Designing a minibinder for an Actinomycetota methyltransferase

Target sequence: MNVLRDTHRALVPGGLLLDFHPISPPWPRVVARSGELGELRYQQFLDDLRATEGGMAETVRLGLFEPVASRTHEIAEHYDDPDDLLETWSNDEEEWMSVELERRLRSTAGPVDVVERLVFRLYRRLDVS

Starting binder sequence: EEEEEEEVVDSWDELAEEIIEFIAEFDDDDDEDDPVVILLFGRYTRRLALALERARRSAREDGDDKIRLVIRRSSFRR

Predicted starting complex, target first:
């Protein structure tokens, strides 16, 4: 909420705010040249994201922002080296990778992708009446 | 029934260009100095922020810098 109120103050009436975040399910998929290796299941991250979305919904209800448009995109996040993927997607608080996925990644030579769905939500800054 | 048109984007630079085009479709502001604020949530903030800055710089070098972007990175864990 504080970030959104700060953003409202920084924009002029009619100004635009773009909110970007992943959307799951489907879970991100790890794909090598040999085929799909597994999924990244980041449930706790999604629960935290839902709390953030509640703040945005509150600003809409309060008349600070109004939704304008949204789009969903699928992106292939490329890693030349599977070790970079392992480092980037590790998480000490929640196991996003299964042991099997990790083993497959460590035995993979060459590039891998993480394929995931993202959403961009566009909002217009309103005057507080 | 909803047939969603999704594009697989192969790089962060391609995504950044899509984002800028998306914003431009809805930016009806005649004042080119007014910023568009982009809130980046999650683990992608650095990669996307860099790609957005590259795309914005490229547009400025071509003399087509009509949109001023303000990129704010946020990582919420609680």
């Amino acid at each position: 909420m504080n970030v959104l109120r700060d953003t409202h103050r920084a924009l002029v009436p009619g100004g635009l705010l773009l909110d970007f975040h992943p959307i799951s399910p489907p879970w991100p998929r790890v794909v090598a040249r040999s085929g799909e290796l597994g999924e990244l299941r980041y449930q706790q991250f999604l629960d935290d994201l839902r709390a953030t979305e509640g703040g945005m919904a509150e600003t809409v209800r309060l008349g600070l922002f109004e939704p304008v448009a949204s789009r969903t995109h699928e992106i292939a996040e490329h890693y030349d080296d599977p070790d970079d993927l392992l480092e980037t997607w590790s998480n000490d608080e929640e196991e996003w990778m299964s042991v099997e996925l990790e083993r497959r990644l460590r035995s993979t030579a060459g590039p891998v992708d993480v394929v995931e769905r993202l959403v961009f939500r566009l909002y217009r800054r309103l005057d507080v009446s | 029934e909803e047939e969603e048109e999704e594009e697989v984007v192969d790089s962060w630079d391609e995504l950044a260009e899509e984002i800028i085009e998306f914003i431009a479709e809805f930016d009806d502001d005649d004042d080119e100095d007014d910023p568009v604020v982009i809130l980046l949530f999650g683990r992608y903030t650095r990669r996307l922020a860099l790609a957005l800055e590259r795309a914005r710089r490229s547009a400025r070098e071509d003399g087509d810098d009509k949109i001023r972007l303000v990129i704010r990175r946020s990582s919420f864990r609680r």

All structures and binding effects described here are computed predictions, not measurements.

Round 1. The binder's Phe22, in its first helix, lies against target Leu18, Ala69, Ser70, Arg71, Phe120 and Leu122. With Phe22 to His, does predicted binding go up, down or stay flat? Result: Down, so the starting design remains the running best. Histidine hydrogen-bonds to target Arg71 and otherwise keeps only Phe120. A smaller, polar ring probably suits this largely hydrophobic patch less well.

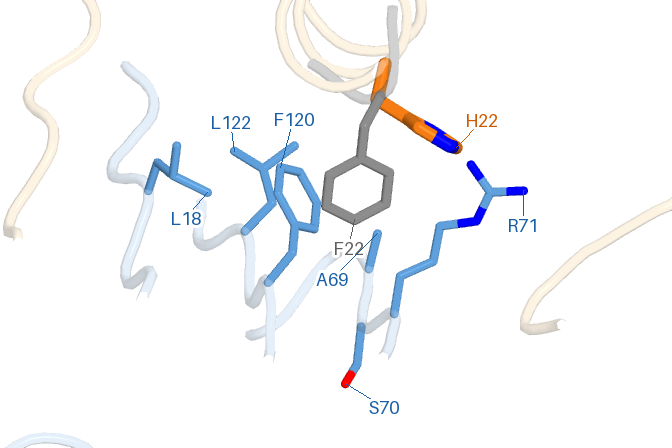
Phe22 to His near target Leu18, Arg71, Phe120 and Leu122, with the old side chain gray, the new one orange and target residues blue. The close-ups each come from a single predicted structure, whose polar contacts are dashed; the discussion ignores those that don't recur across predictions.

Round 2. Binder Ile19, in the same helix, touches target Phe120. Is Ile19 to Val predicted to make the binder stick better? Result: No, it stays roughly level, and the replacement is dropped. Valine still meets Phe120, suggesting that isoleucine's extra carbon adds little.

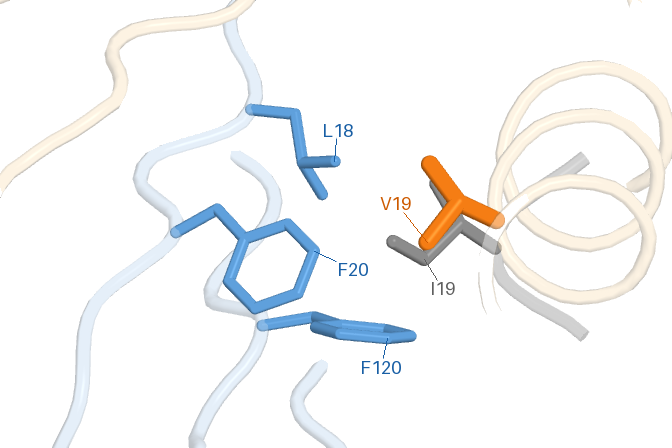
Ile19 to Val near target Leu18, Phe20 and Phe120.

Round 3. Binder Ile19 again starts against target Phe120. Is modelled binding worse or better with Ile19 to Met? Result: Better, and this becomes the running best. Methionine reaches target Phe20 as well as Phe120, while binder Ile23 picks up target Leu18. A long, flexible side chain probably fills the space beside these aromatic rings more fully.

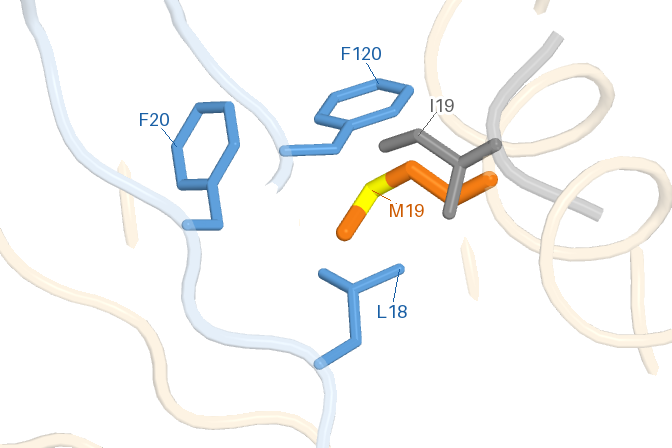
Ile19 to Met near target Leu18, Phe20 and Phe120.

Round 4. Binder Leu39, in the second strand, touches target Leu17 and forms backbone hydrogen bonds with target Leu18 and Phe20. Does Leu39 to Met improve or worsen predicted binding? Result: Neither, so leucine stays. Methionine keeps those interactions and adds target Val3, Leu4 and Thr7, but touching more residues brings no evident gain.

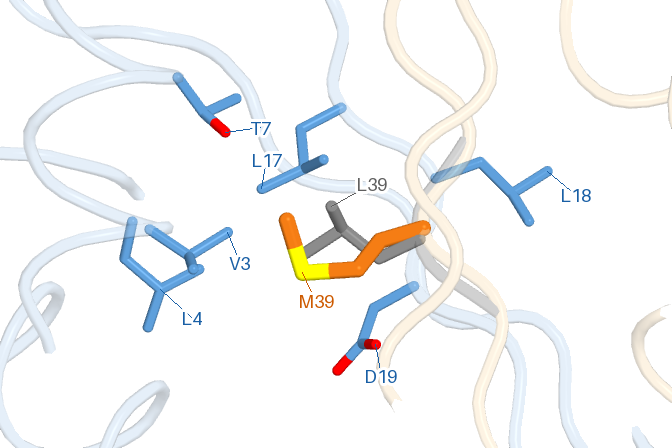
Leu39 to Met near target Val3, Leu4, Thr7 and Leu17.

Round 5. Binder Glu18, in the first helix, rests against target His73 and hydrogen-bonds to it. Does predicted binding survive Glu18 to Lys intact? Result: Yes, and it improves, so Lys18 joins Met19 in the running best. Lysine still touches His73 but lacks the hydrogen bond, so the contacts do not explain the gain. A positive charge may ease repulsion on this very acidic binder.

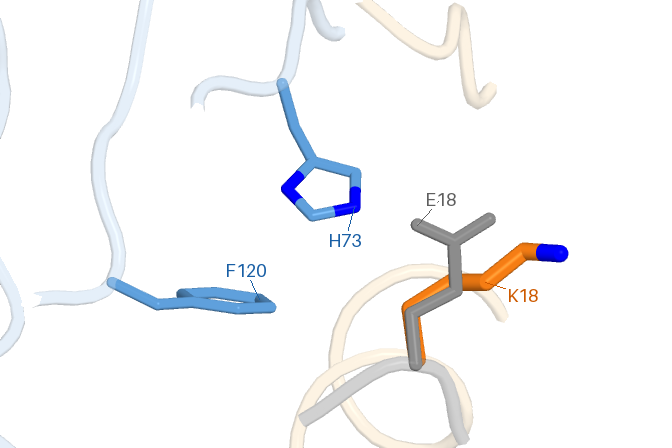
Glu18 to Lys near target His73 and Phe120.

Round 6. Binder Glu6, in the opening loop, touches target Thr72 and forms a salt bridge with Arg117. What is Glu6 to Asp expected to do to binding? Result: Likely nothing, and it is not kept. Aspartate holds the salt bridge, hydrogen-bonds to Thr72 and touches target His73. Either acidic side chain seems to serve.

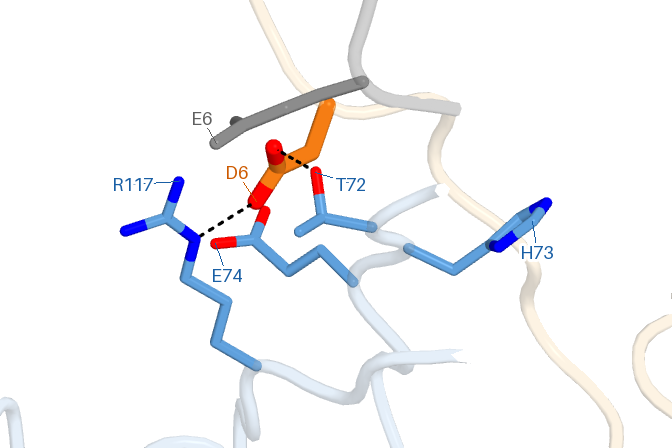
Glu6 to Asp near target Thr72, His73 and Arg117.

Round 7. Binder Val37, in the second strand, contacts target Thr7, Leu11 and Leu17, with backbone hydrogen bonds to Leu16 and Leu18. Up, down or flat: where does Val37 to Ile take predicted binding? Result: Flat, so valine stays. Isoleucine has the same partners, probably because both residues are compact, hydrophobic and well suited to strands.

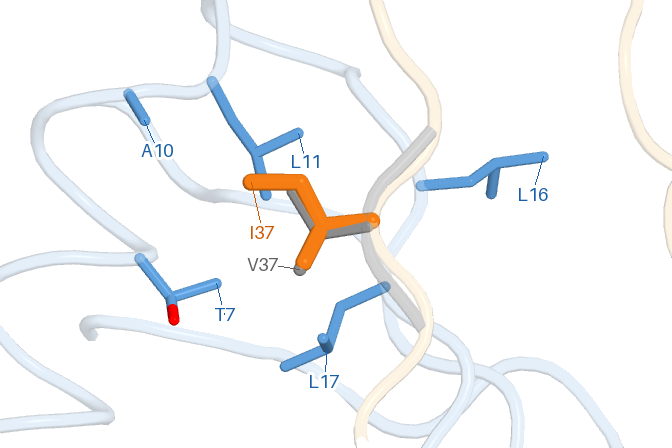
Val37 to Ile near target Thr7, Leu11 and Leu17.

Round 8. Glu1, at the binder's tip, has no lasting contact with the target. Would Glu1 to Ile make the modelled binder hold on better? Result: No, binding is about the same, and the running best stands. Isoleucine finds no stable partner either, which likely explains the indifference.

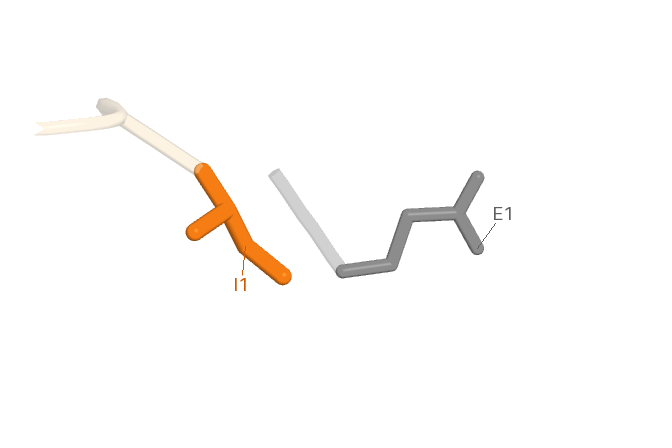
Glu1 to Ile, with the old binder overlaid on the new pose and no target residue near enough to draw.

Round 9. Binder Asp28, in the loop after the first helix, has no consistent target partner in the running best. Is predicted binding worse or better with Asp28 to Gln? Result: Neither, and aspartate is retained. Glutamine only grazes target Arg124, apparently too lightly to matter.

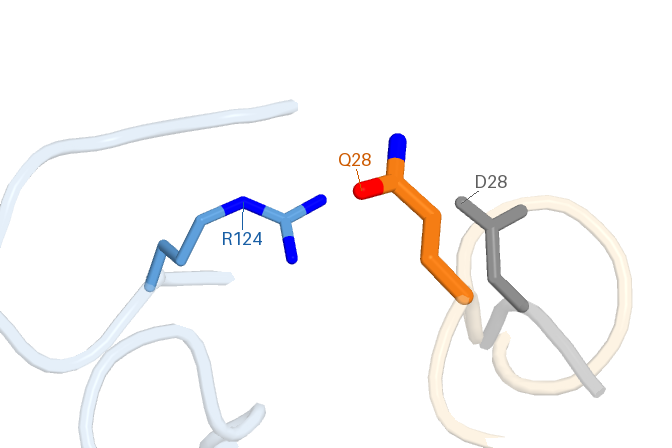
Asp28 to Gln near target Arg124.

Round 10. Binder Leu39 sits against target Leu17, its backbone paired with target Leu18 and Phe20. Does Leu39 to Ile help or hurt modelled binding? Result: It hurts, and is discarded. Isoleucine keeps those interactions, but binder Phe41 loses target Thr52 and binder Tyr44 loses target Phe45. Branching next to the backbone, which leucine and methionine lack, may shift this segment.

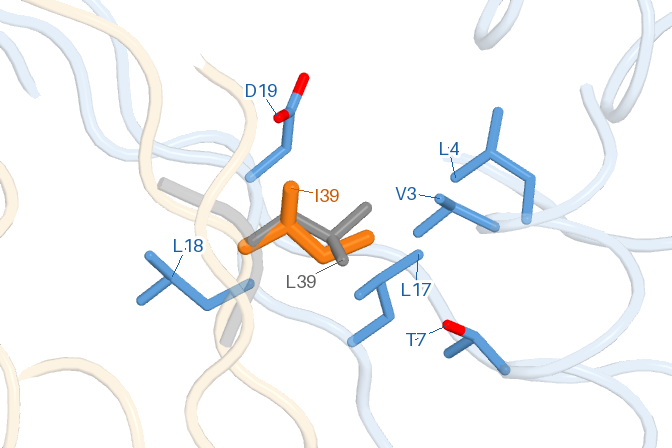
Leu39 to Ile near target Leu17, Leu18 and Asp19.

Round 11. In the running best, binder Met19 nestles against target Leu18, Phe20 and Phe120. Is predicted binding preserved with Met19 to Phe? Result: No, it weakens greatly, so methionine stays. The ring meets the same residues, but binder Phe41 loses its backbone hydrogen bond to target Phe20 and its contact with Pro22. Rigid bulk may pry the neighbouring strand away.

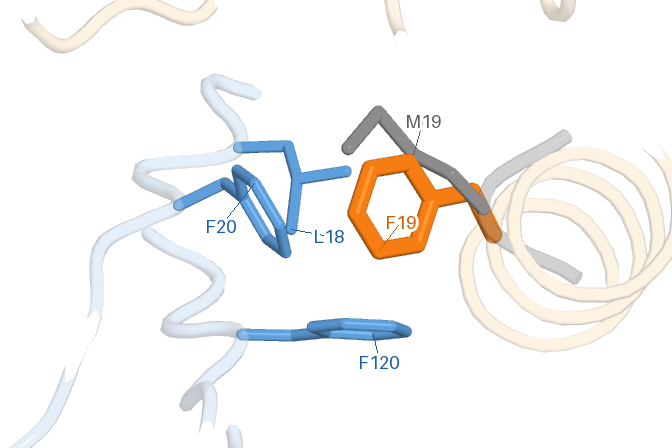
Met19 to Phe near target Leu18, Phe20 and Phe120.

Round 12. Binder Arg43, in the loop after the second strand, lies against target Phe45, Trp89 and Trp96 and forms a salt bridge with Glu94. What does Arg43 to Leu do to predicted binding? Result: It diminishes it, and is set aside. Leucine keeps only Trp96, and binder Phe41 loses its backbone bond to target Phe20. Arginine's reach and charge probably suit this aromatic, acidic site.

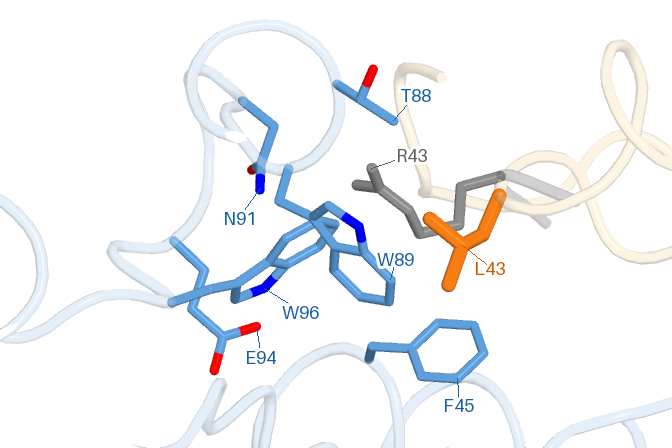
Arg43 to Leu near target Phe45, Trp89, Glu94 and Trp96.

Round 13. Binder Met19 spans target Leu18, Phe20 and Phe120. Does Met19 to Val send computed binding up, down or nowhere? Result: Down, leaving the running best unchanged. Valine reaches only Phe120, and binder Leu15 loses target Phe20. Valine matched isoleucine earlier, but seems too short to stand in for methionine.

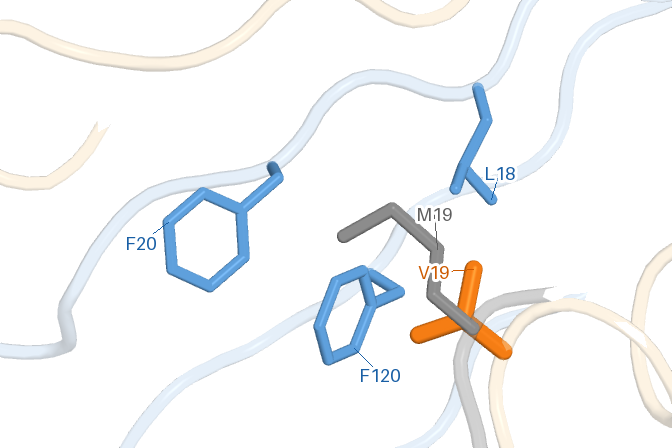
Met19 to Val near target Leu18, Phe20 and Phe120.

Round 14. Binder Glu5, in the opening loop, only brushes target Thr72. Is Glu5 to Thr expected to tighten binding? Result: No, it stays about level, and is not carried forward. Threonine is just as marginal, suggesting little depends on this side chain.

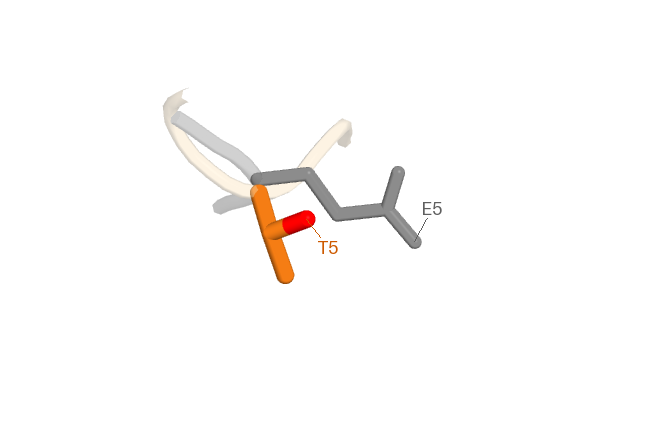
Glu5 to Thr, with no target residue near enough to draw.

Round 15. Binder Met19 contacts target Leu18, Phe20 and Phe120. Is predicted binding worse or better with Met19 to Ile, which restores the starting residue? Result: Far worse, so methionine remains. Isoleucine keeps Leu18 and Phe120 but misses Phe20, and binder Phe41 loses target Pro22. Its branched shape probably fits less well, though the contacts do not explain why the drop exceeds valine's.

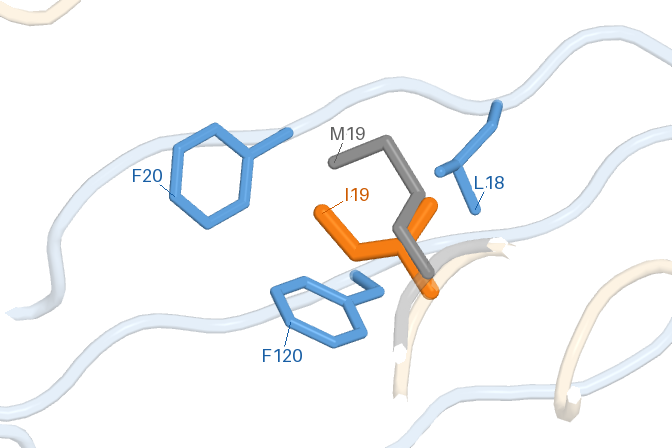
Met19 to Ile near target Leu18, Phe20 and Phe120.

Round 16. Binder Ile23, in the first helix, leans on target Leu18. Does Ile23 to Val improve or worsen predicted binding? Result: It worsens it, and isoleucine stays. Valine still touches Leu18, but binder Arg43 loses its salt bridge to target Glu94 and binder Tyr44 loses target Phe45. The smaller side chain may loosen packing, with effects farther along the interface.

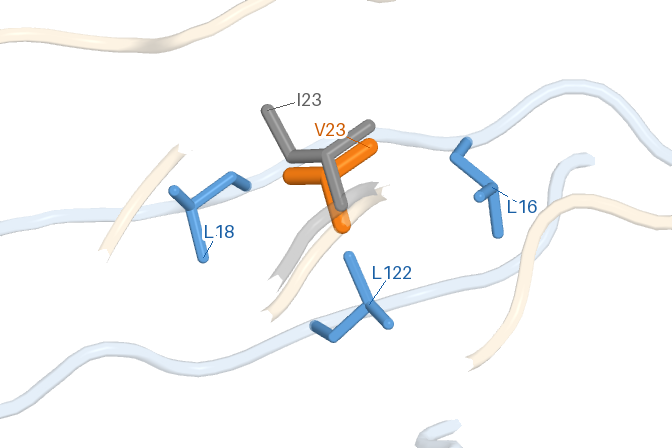
Ile23 to Val near target Leu16, Leu18 and Leu122.

Round 17. Binder Glu25, late in the first helix, forms a salt bridge with target Arg71. Does modelled binding come through Glu25 to Met intact? Result: Yes, but without a gain, so it is not adopted. Methionine merely skims Arg71, suggesting that the salt bridge contributes little.

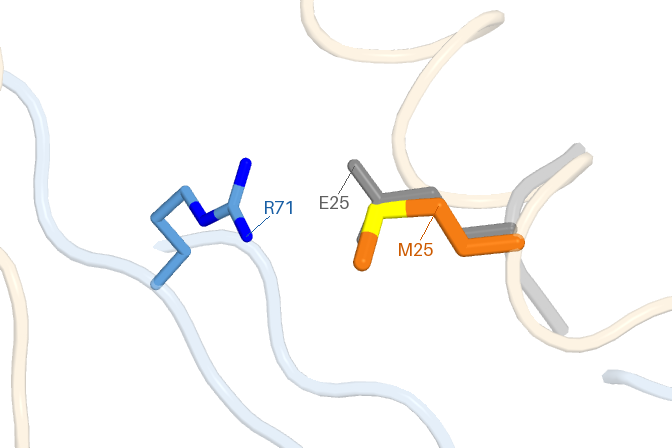
Glu25 to Met near target Arg71.

Round 18. Binder Val37 fits against target Thr7, Leu11 and Leu17, its backbone bonded to Leu16 and Leu18. What is Val37 to Tyr predicted to do to binding? Result: Diminish it, so valine is kept. Tyrosine preserves the backbone bonds and contacts with Thr7 and Leu11, but trades Leu17 for target Ala10. The ring is probably too large for a spot that accepts valine or isoleucine.

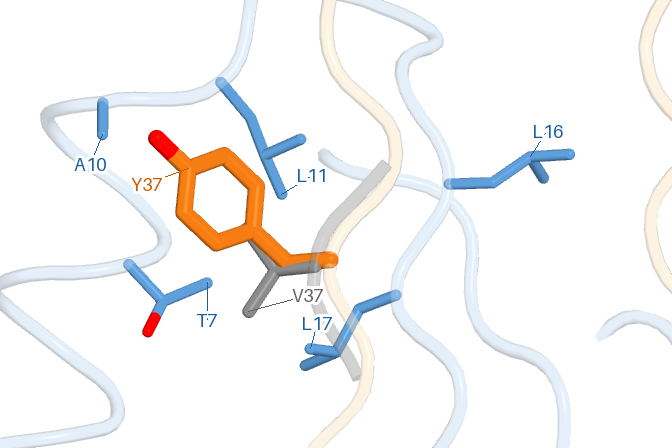
Val37 to Tyr near target Thr7, Ala10, Leu11 and Leu17.

The best design overall carries Ile19 to Met and Glu18 to Lys, and is predicted to bind far better than the starting design.

Final binder sequence: EEEEEEEVVDSWDELAEKMIEFIAEFDDDDDEDDPVVILLFGRYTRRLALALERARRSAREDGDDKIRLVIRRSSFRR

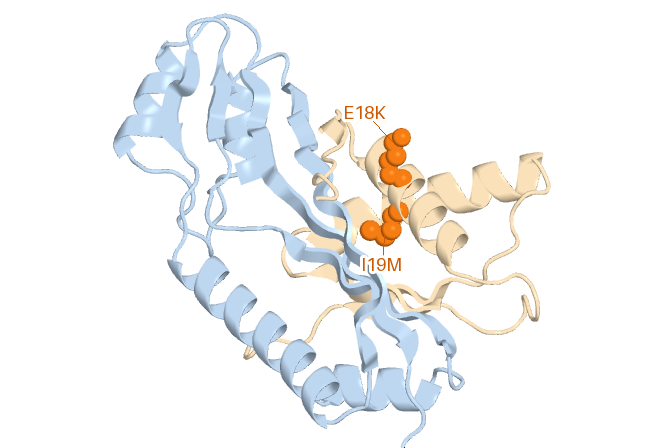
The final complex, with the target pale blue, the binder pale orange and the side chains that differ from the start as orange spheres.

The predictions favor a binder that pairs strands with this target and covers the hydrophobic surface between them. Binder Glu7 and Val9 make backbone hydrogen bonds to target Glu74 and Ala76, while binder Val37, Leu39 and Phe41 pair along target Leu16 to Phe20. Binder position 37 does best with valine or isoleucine, and position 39 with leucine or methionine.

In the binder's first helix, the models prefer flexible Met19 against target Leu18, Phe20 and Phe120, with hydrophobic Phe22 and Ile23 alongside. Lysine beats glutamate at binder position 18, for uncertain reasons. Long, positively charged Arg43 suits the target's aromatic cluster beside Glu94.

The predictions argue against rings at binder positions 19 and 37, branching next to the backbone at 19 and 39, histidine at 22, valine at 23 and leucine at 43. The replacements tried at binder positions 1, 5, 6, 25 and 28 make little predicted difference.